The surface this binder covers is mostly helical, with a run of glutamates at one end, tyrosines and small nonpolar residues in the middle, and a tryptophan and more acidic residues beyond. It belongs to a putative P27 family phage terminase small subunit from Alphaproteobacteria, and the binder is a 125-residue nanobody. All structures here are predicted, and all outcomes are computed from them rather than measured.

Target sequence: MNKPRQPRYADIFRGDAEKEAEAKAVWHEVVGELDEKGLITETRLKIADRYARACAEYAVLYPIAASEGPVKTGPNGGDVFNFNWSACEKLNDRMAKFEDQLRLDLRHSDVSEKPAPANPTKADDYLD

Starting nanobody: QLQLQESGPGLVKPSETLSLTCTVSGGSVSSRNRFWGWIRQPPGKGLEWIGHIFNLRHTNYNPSLENRVTISVDTSKNQFSLKLSSVTAADTAVYYCARLPHGGAFSGSPGAAYRGQGTLVTVSS

Structure prediction before any mutation:
Amino acid sequence: MNKPRQPRYADIFRGDAEKEAEAKAVWHEVVGELDEKGLITETRLKIADRYARACAEYAVLYPIAASEGPVKTGPNGGDVFNFNWSACEKLNDRMAKFEDQLRLDLRHSDVSEKPAPANPTKADDYLD
Amino acid sequence: QLQLQESGPGLVKPSETLSLTCTVSGGSVSSRNRFWGWIRQPPGKGLEWIGHIFNLRHTNYNPSLENRVTISVDTSKNQFSLKLSSVTAADTAVYYCARLPHGGAFSGSPGAAYRGQGTLVTVSS
């Protein structure tokens, strides 16, 4: 099956090579999983794009926020809330929502699961 | 389905290095945007976050353990590992490997982790 066209992450991230590379990698991984499951739709591709963008932002921001922690020392020596940490928390929430919508295996994955029948497909075998 | 299995010695002598391996099946340690990490529970105490690795690259360790902890990944075996150096009796605990879901991993909440069954490691002469 031909793979869907990747969004133009070079334009989207305006030359940020790290974000561009991460978005490309996430896109191909996710779309590959959708293709294997037979789940490619226009809507899911839009969600995959949003997910790839969120992951790219997160991948660059996470190391910074993690090294700073949720509270940092402000200019005056008191504790202040770390906005980078807060931004990562919001990205986490969005990524979790998209992963659920895309049925990625982070949530005890449907990827490794063959489609299980909602009901037995052997109704005609159920004969008296 | 994702499964995590801890392996390694259950008894370690003081001053030595505790070394554990987590074998991942039903998923890949190489998947993007994933946290793989280690958690422990000392006897009679709550869960304590040891550290994790993000995207095969970015490690973050509990500051109280930072100088003694190394987490690494072996993508060819689909495994990740913990080394904790210079152990003492205080390092006796049940050790868990884990994958962190989005939302829980960053907050440092060990209870949100998708964990293995755990392995007891005793530090004793």

Numbering runs sequentially along each chain, not by an antibody scheme. Each round makes one replacement in the reference, meaning the best design so far, and is judged against it.

Round 1 tries Arg32Tyr in CDR1, the first of the nanobody's binding loops, and is predicted to weaken affinity greatly. The arginine forms a salt bridge with target Glu22, lies against Ala25, Val26 and Glu29, and has a backbone hydrogen bond to Glu29. With tyrosine, no reliable complex can be modelled, which suggests that a neutral ring is a poor substitute on this acidic stretch.

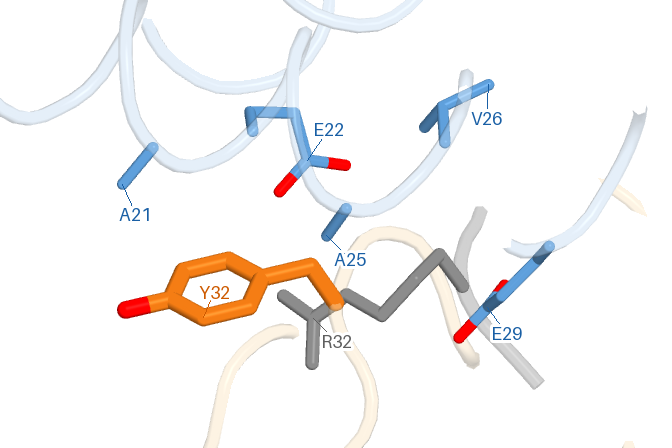
Arg32Tyr is shown with the old side chain in gray, the new one in orange, and target Ala21, Glu22, Ala25, Val26 and Glu29 in blue. In every panel, a dashed line is a polar contact in that particular model; the description keeps to bonds found in a majority of the models.

Round 2 makes Ala113Asp in CDR3, and the short version is better predicted binding. Alanine has no steady contact, and aspartate only grazes target Arg107. The binder shifts, bringing its Arg32 against target Glu22 and away from Val26, and its His102 against target Tyr58. The gain may owe more to this repositioning than to the aspartate's own contact. Asp113 is carried forward.

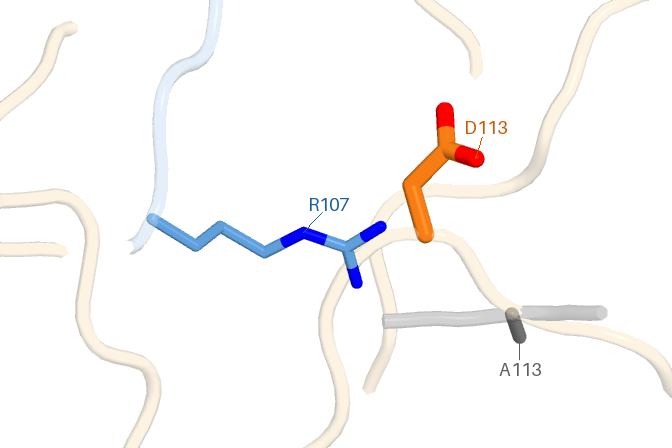
Ala113Asp is shown near target Arg107, with the old binder laid onto the new pose.

For Asn60Trp in CDR2, round 3, the computed change in binding is a decrease. Asparagine just reaches target Tyr62 and Ala66, whereas tryptophan rests against both and against Pro63. However, the pose moves and binder Arg32 loses its packing with target Glu22. Making room for the large ring may cost more than the added contact returns.

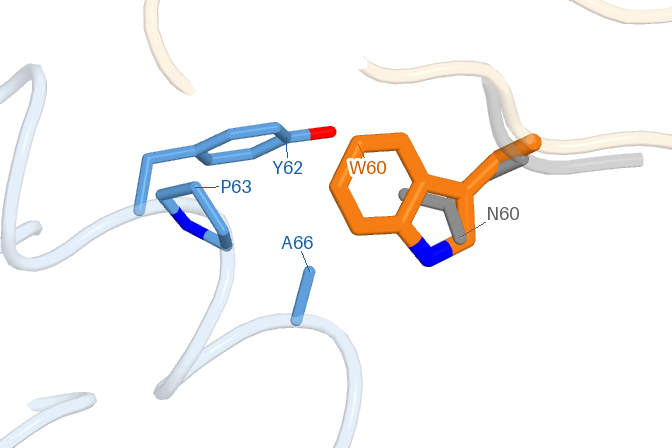
Asn60Trp is shown with target Tyr62, Pro63 and Ala66.

The Phe106Leu variant of round 4 is expected to keep about the affinity of the reference. This CDR3 phenylalanine sits among target Tyr62, Ala65, Trp85 and Cys88. In a shifted pose, leucine trades Cys88 for Ala66 and Glu89, and binder His102 gains a backbone hydrogen bond to target Asn92. The patch seems to accept a nonpolar side chain with or without a ring. The reference keeps Phe106.

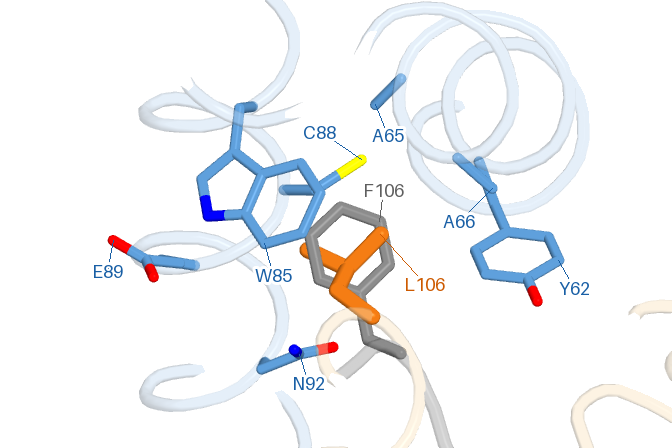
Phe106Leu is shown among target residues including Tyr62, Ala65, Ala66, Trp85, Cys88 and Glu89.

Round 5 brings Tyr114Arg in CDR3, and the call is much weaker predicted binding. The tyrosine lies against target Arg107, while the variant cannot be placed on the target with confidence. Aromatic rings pair well with arginine, so a plausible reading is that a favorable contact gives way to repulsion between positive charges.

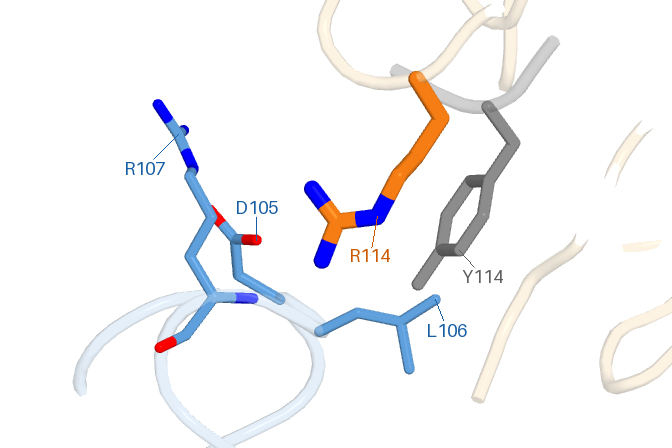
Tyr114Arg is shown with target Asp105, Leu106 and Arg107.

In round 6, Arg32Lys sharply weakens modelled affinity. In the reference, this CDR1 arginine packs against target Glu22 and Ala25, with its salt bridge to Glu22 and backbone hydrogen bond to Glu29. Lysine keeps the charge but yields no trustworthy pose. Taken with the tyrosine result, this suggests that the site depends on arginine's reach and flat, hydrogen-bonding guanidinium group, since neither bulk nor charge alone suffices.

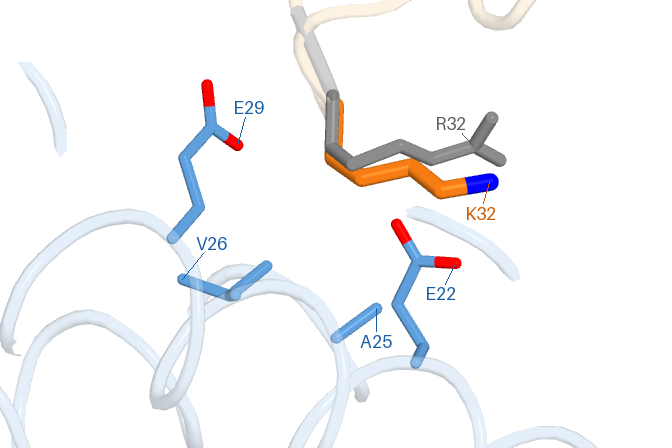
Arg32Lys is shown with target Glu22, Ala25, Val26 and Glu29.

Round 7 is Arg99Gly in CDR3: in short, far worse predicted binding. The arginine makes a salt bridge with Asp105, in a loop of the target, and without it the binder's placement becomes uncertain. Glycine removes the charge and also frees the backbone, so the lost bridge and a looser CDR3 could both contribute.

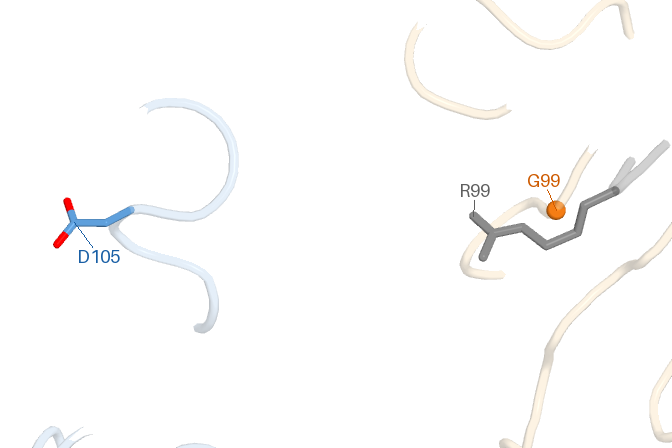
Arg99Gly is shown with target Asp105.

With His52Tyr in CDR2, round 8, computed binding decreases. Histidine hydrogen bonds to target Tyr62. The new tyrosine also does so, and packs against that ring as well, but the pose shifts. The shorter histidine may make the bond at a distance that better suits the rest of the interface.

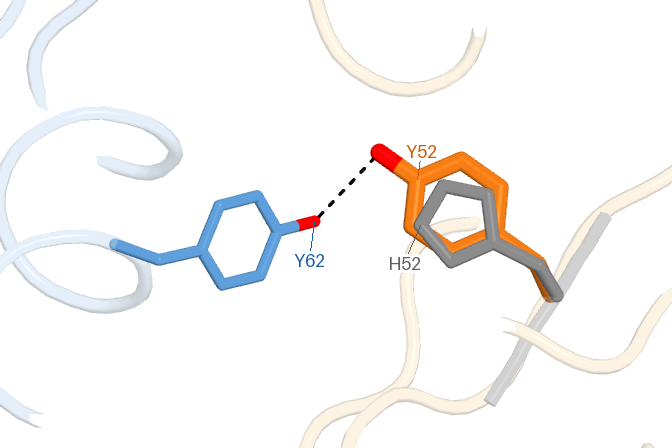
His52Tyr is shown with target Tyr62.

The Ser107Tyr variant of round 9 is predicted to gain affinity. This CDR3 serine has no lasting contact with the target. Tyrosine reaches across to lie against target Trp85 and Glu89 and hydrogen bonds to Glu89. It probably suits the spot because its ring offers a surface for the tryptophan while its hydroxyl offers a donor for the carboxylate. Tyr107 joins Asp113 in the reference.

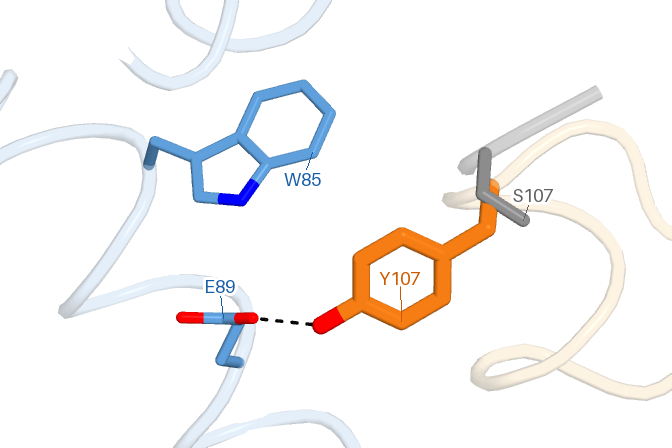
Ser107Tyr is shown with target Trp85 and Glu89.

Round 10 tries Asn60Arg, and predicted binding comes out improved over the reference. Like asparagine, arginine only brushes target Tyr62 and Ala66, so the contacts do not explain the gain. A flexible, positive side chain might complement the generally acidic surface without the displacement seen with tryptophan. Arg60 is carried forward.

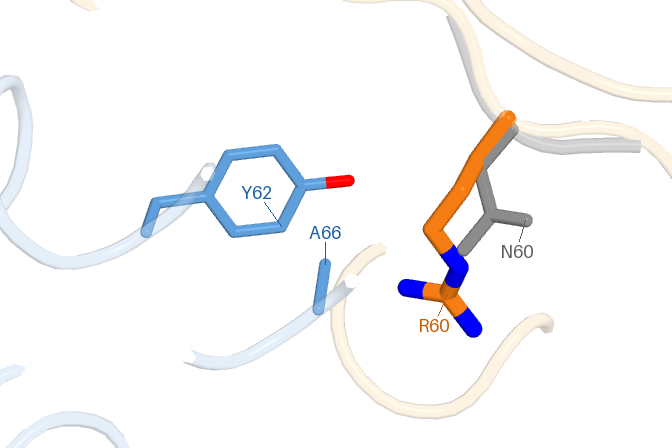
Asn60Arg is shown with target Tyr62 and Ala66.

In round 11, Asp113Gln leaves predicted affinity about as it is. Both side chains make only glancing contact with target Arg107. Since neutral glutamine does about as well, the earlier advantage over alanine is unlikely to depend on negative charge, and may reflect a larger or more polar residue. Asp113 stays.

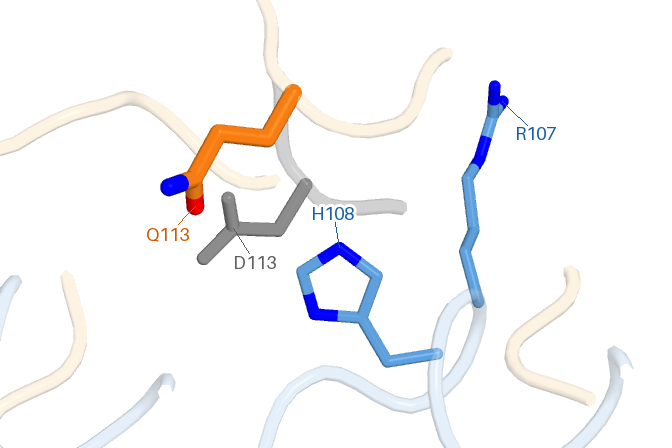
Asp113Gln is shown with target Arg107 and His108.

Round 12 makes His102Phe in CDR3, and the upshot is far worse modelled binding. Histidine rests against target Tyr58 and Met95, while phenylalanine, in a shifted pose, meets Tyr58 and Asn92. Some contacts appear elsewhere, including a hydrogen bond from binder Arg60 to the backbone of target Ala66. But binder Asn33 loses its backbone hydrogen bond to target Glu22, and binder Tyr107 its packing with target Glu89. The larger, nonpolar ring seems to disturb the fit well beyond its own position.

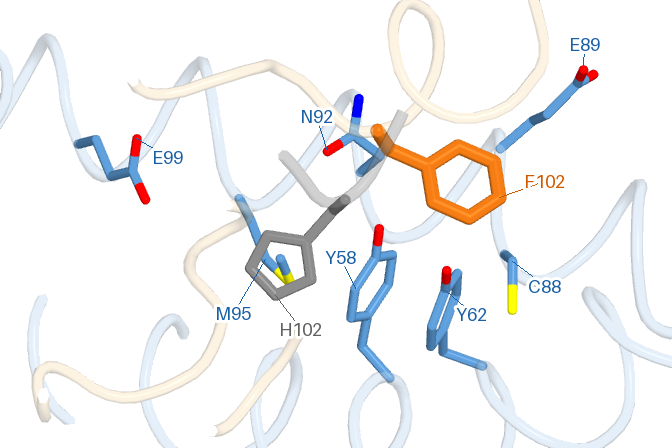
His102Phe is shown among target residues including Tyr58, Asn92, Met95 and Glu99.

For His102Leu in round 13, the predicted change in binding is a decrease. Leucine keeps the contact with target Met95 but gives up Tyr58. The binder shifts again, and its Asn33 loses hydrogen bonds to target Glu22 and the Cys55 backbone, although its Tyr107 gains one to target Trp85. Both nonpolar replacements fall behind, which suggests a preference for histidine's compact, polar ring.

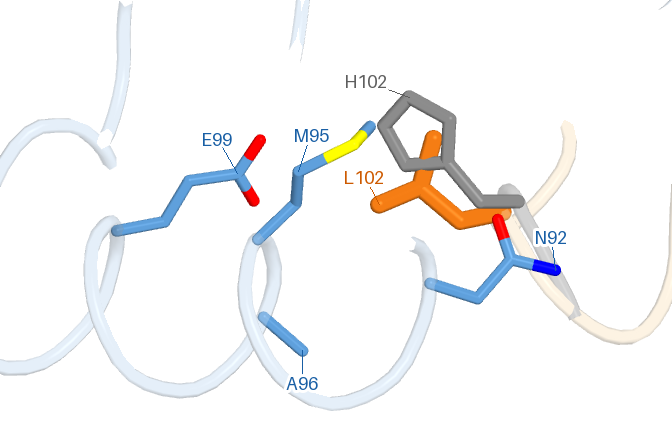
His102Leu is shown with target Asn92, Met95, Ala96 and Glu99, with the old binder laid onto the new pose.

The Gly104Ser variant of round 14 is expected to gain affinity. Neither residue at this CDR3 position steadily touches the target. Elsewhere, binder Arg32 gains packing with target Glu29 and binder His102 with target Asn92, while binder Asn33 loses its hydrogen bonds to target Glu22 and Cys55. These mixed changes offer no clear explanation, though serine may steady the loop by restricting its backbone. Ser104 enters the reference.

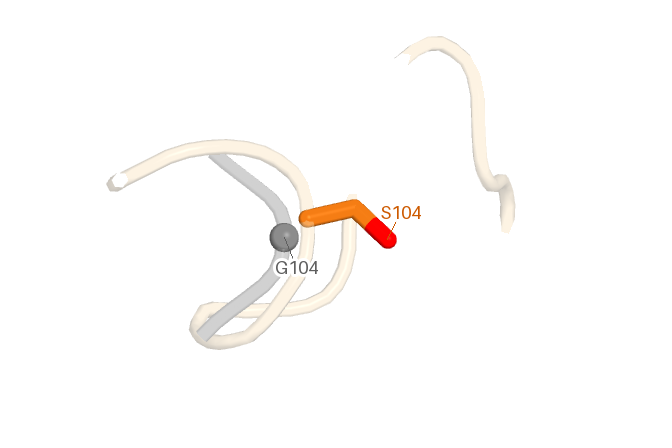
Gly104Ser is shown with no target residue close enough to be drawn.

Round 15 brings Asn55Arg in CDR2, and the computed call is binding far weaker than the reference. Asparagine hydrogen bonds to target Glu22. Arginine forms salt bridges with Glu18 and Glu22 and a hydrogen bond to the Ala59 backbone, which looks attractive locally. Yet the pose shifts: binder Arg34 loses its salt bridge with target Glu99, and the packing gained in the previous round disappears. The long side chain may reach its partners at the expense of the wider fit.

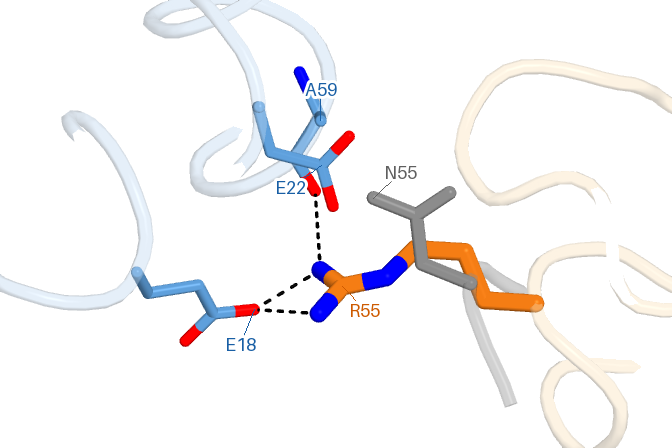
Asn55Arg is shown with target Glu18, Glu22 and Ala59.

In round 16, Phe35Trp in CDR1 greatly weakens predicted affinity. Either ring lies against target Tyr58 and Tyr62, but with tryptophan the binder moves. Its Arg32, His102 and Phe106 lose packing with target Glu29, Tyr58 and Glu89, respectively. The space beside these central tyrosines appears too tight for the larger ring.

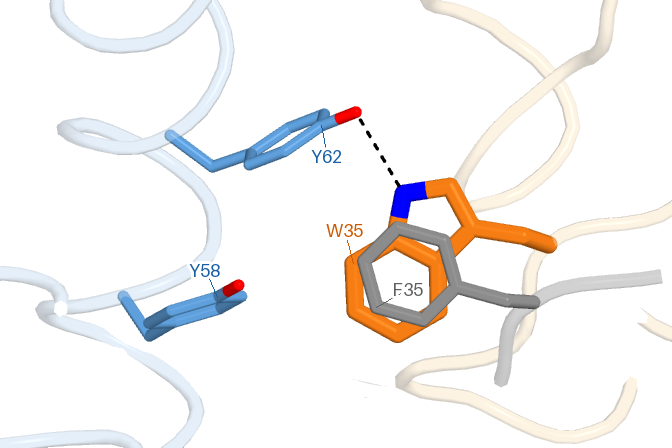
Phe35Trp is shown with target Tyr58 and Tyr62.

Round 17 is Phe35Tyr: briefly, worse expected binding. Tyrosine preserves the packing with target Tyr58 and Tyr62 and adds a hydrogen bond to Tyr58. Despite some new contacts in the other loops, binder Ser31 loses its hydrogen bond to target Glu29, and binder Arg32 its packing with target Glu22 and Glu29. Even an added hydroxyl seems to unsettle CDR1, though the penalty is smaller than with tryptophan.

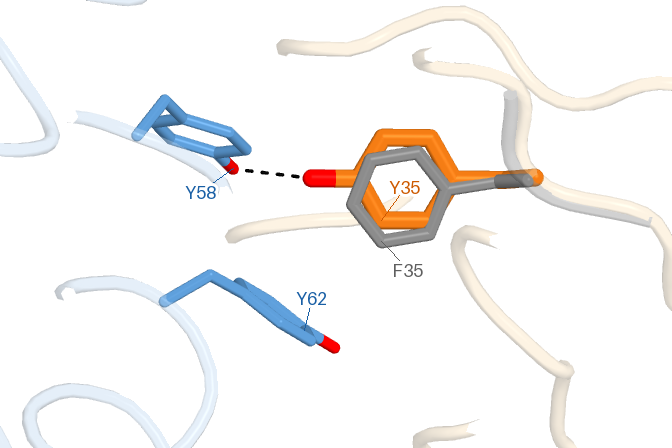
Phe35Tyr is shown with target Tyr58 and Tyr62.

With Phe106Tyr in round 18, modelled binding decreases. In the current reference, phenylalanine contacts target Tyr62, Trp85, Cys88 and Glu89. Tyrosine retains only Trp85 of these and picks up Ala66, while binder Tyr107 stops packing against target Glu89. Because leucine is tolerated here, the likely difficulty is fitting a polar hydroxyl into a largely nonpolar patch. Phe106 stays.

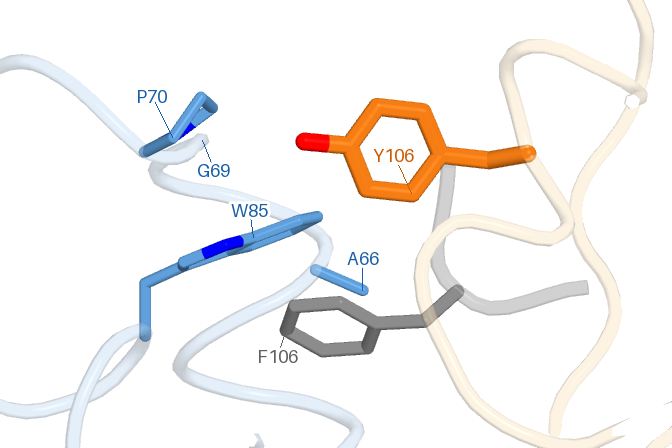
Phe106Tyr is shown with target Ala66, Gly69, Pro70 and Trp85, with the old binder laid onto the new pose.

The best design overall is the reference from round 14, carrying Asn60Arg, Gly104Ser, Ser107Tyr and Ala113Asp. It ranks far above the starting nanobody in predicted binding, and its interface is modelled with confidence.

Final nanobody: QLQLQESGPGLVKPSETLSLTCTVSGGSVSSRNRFWGWIRQPPGKGLEWIGHIFNLRHTRYNPSLENRVTISVDTSKNQFSLKLSSVTAADTAVYYCARLPHGSAFYGSPGADYRGQGTLVTVSS

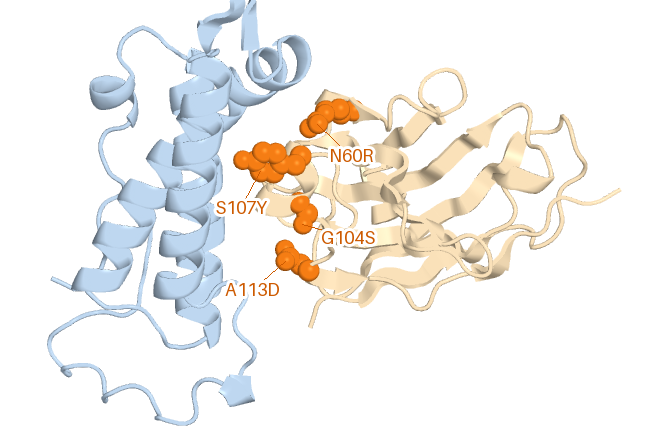
The whole final complex is shown with the target in pale blue, the binder in pale orange and the side chains that differ from the start as orange spheres.

At the target's acidic sites, the predictions favor particular partners: binder Arg32 against target Glu22 and Glu29, the short, polar Asn55 beside target Glu22, and binder Arg99 opposite target Asp105. Around target Tyr58 and Tyr62, they favor modestly sized rings on the binder, with phenylalanine at 35 and histidine at 52 and 102. Near target Trp85, they favor phenylalanine or leucine at binder position 106, followed by a tyrosine at 107 that can hydrogen bond to target Glu89. Binder Ser31, Asn33, Arg34, Phe54 and His58 also contact the target, but no round tests them.

Where direct contact is sparse, the predictions favor a binder with arginine at 60, serine at 104, aspartate or glutamine at 113, and tyrosine kept at 114. They argue against giving up Arg32 or Arg99, placing arginine at 55 or 114, enlarging the rings at 35 or 52, putting tryptophan at 60, making 102 nonpolar, or adding a hydroxyl at 106. Several of those replacements add local contacts and still rank lower, so the side chain these models favor is one that suits its own patch while letting the rest of the binder stay well seated.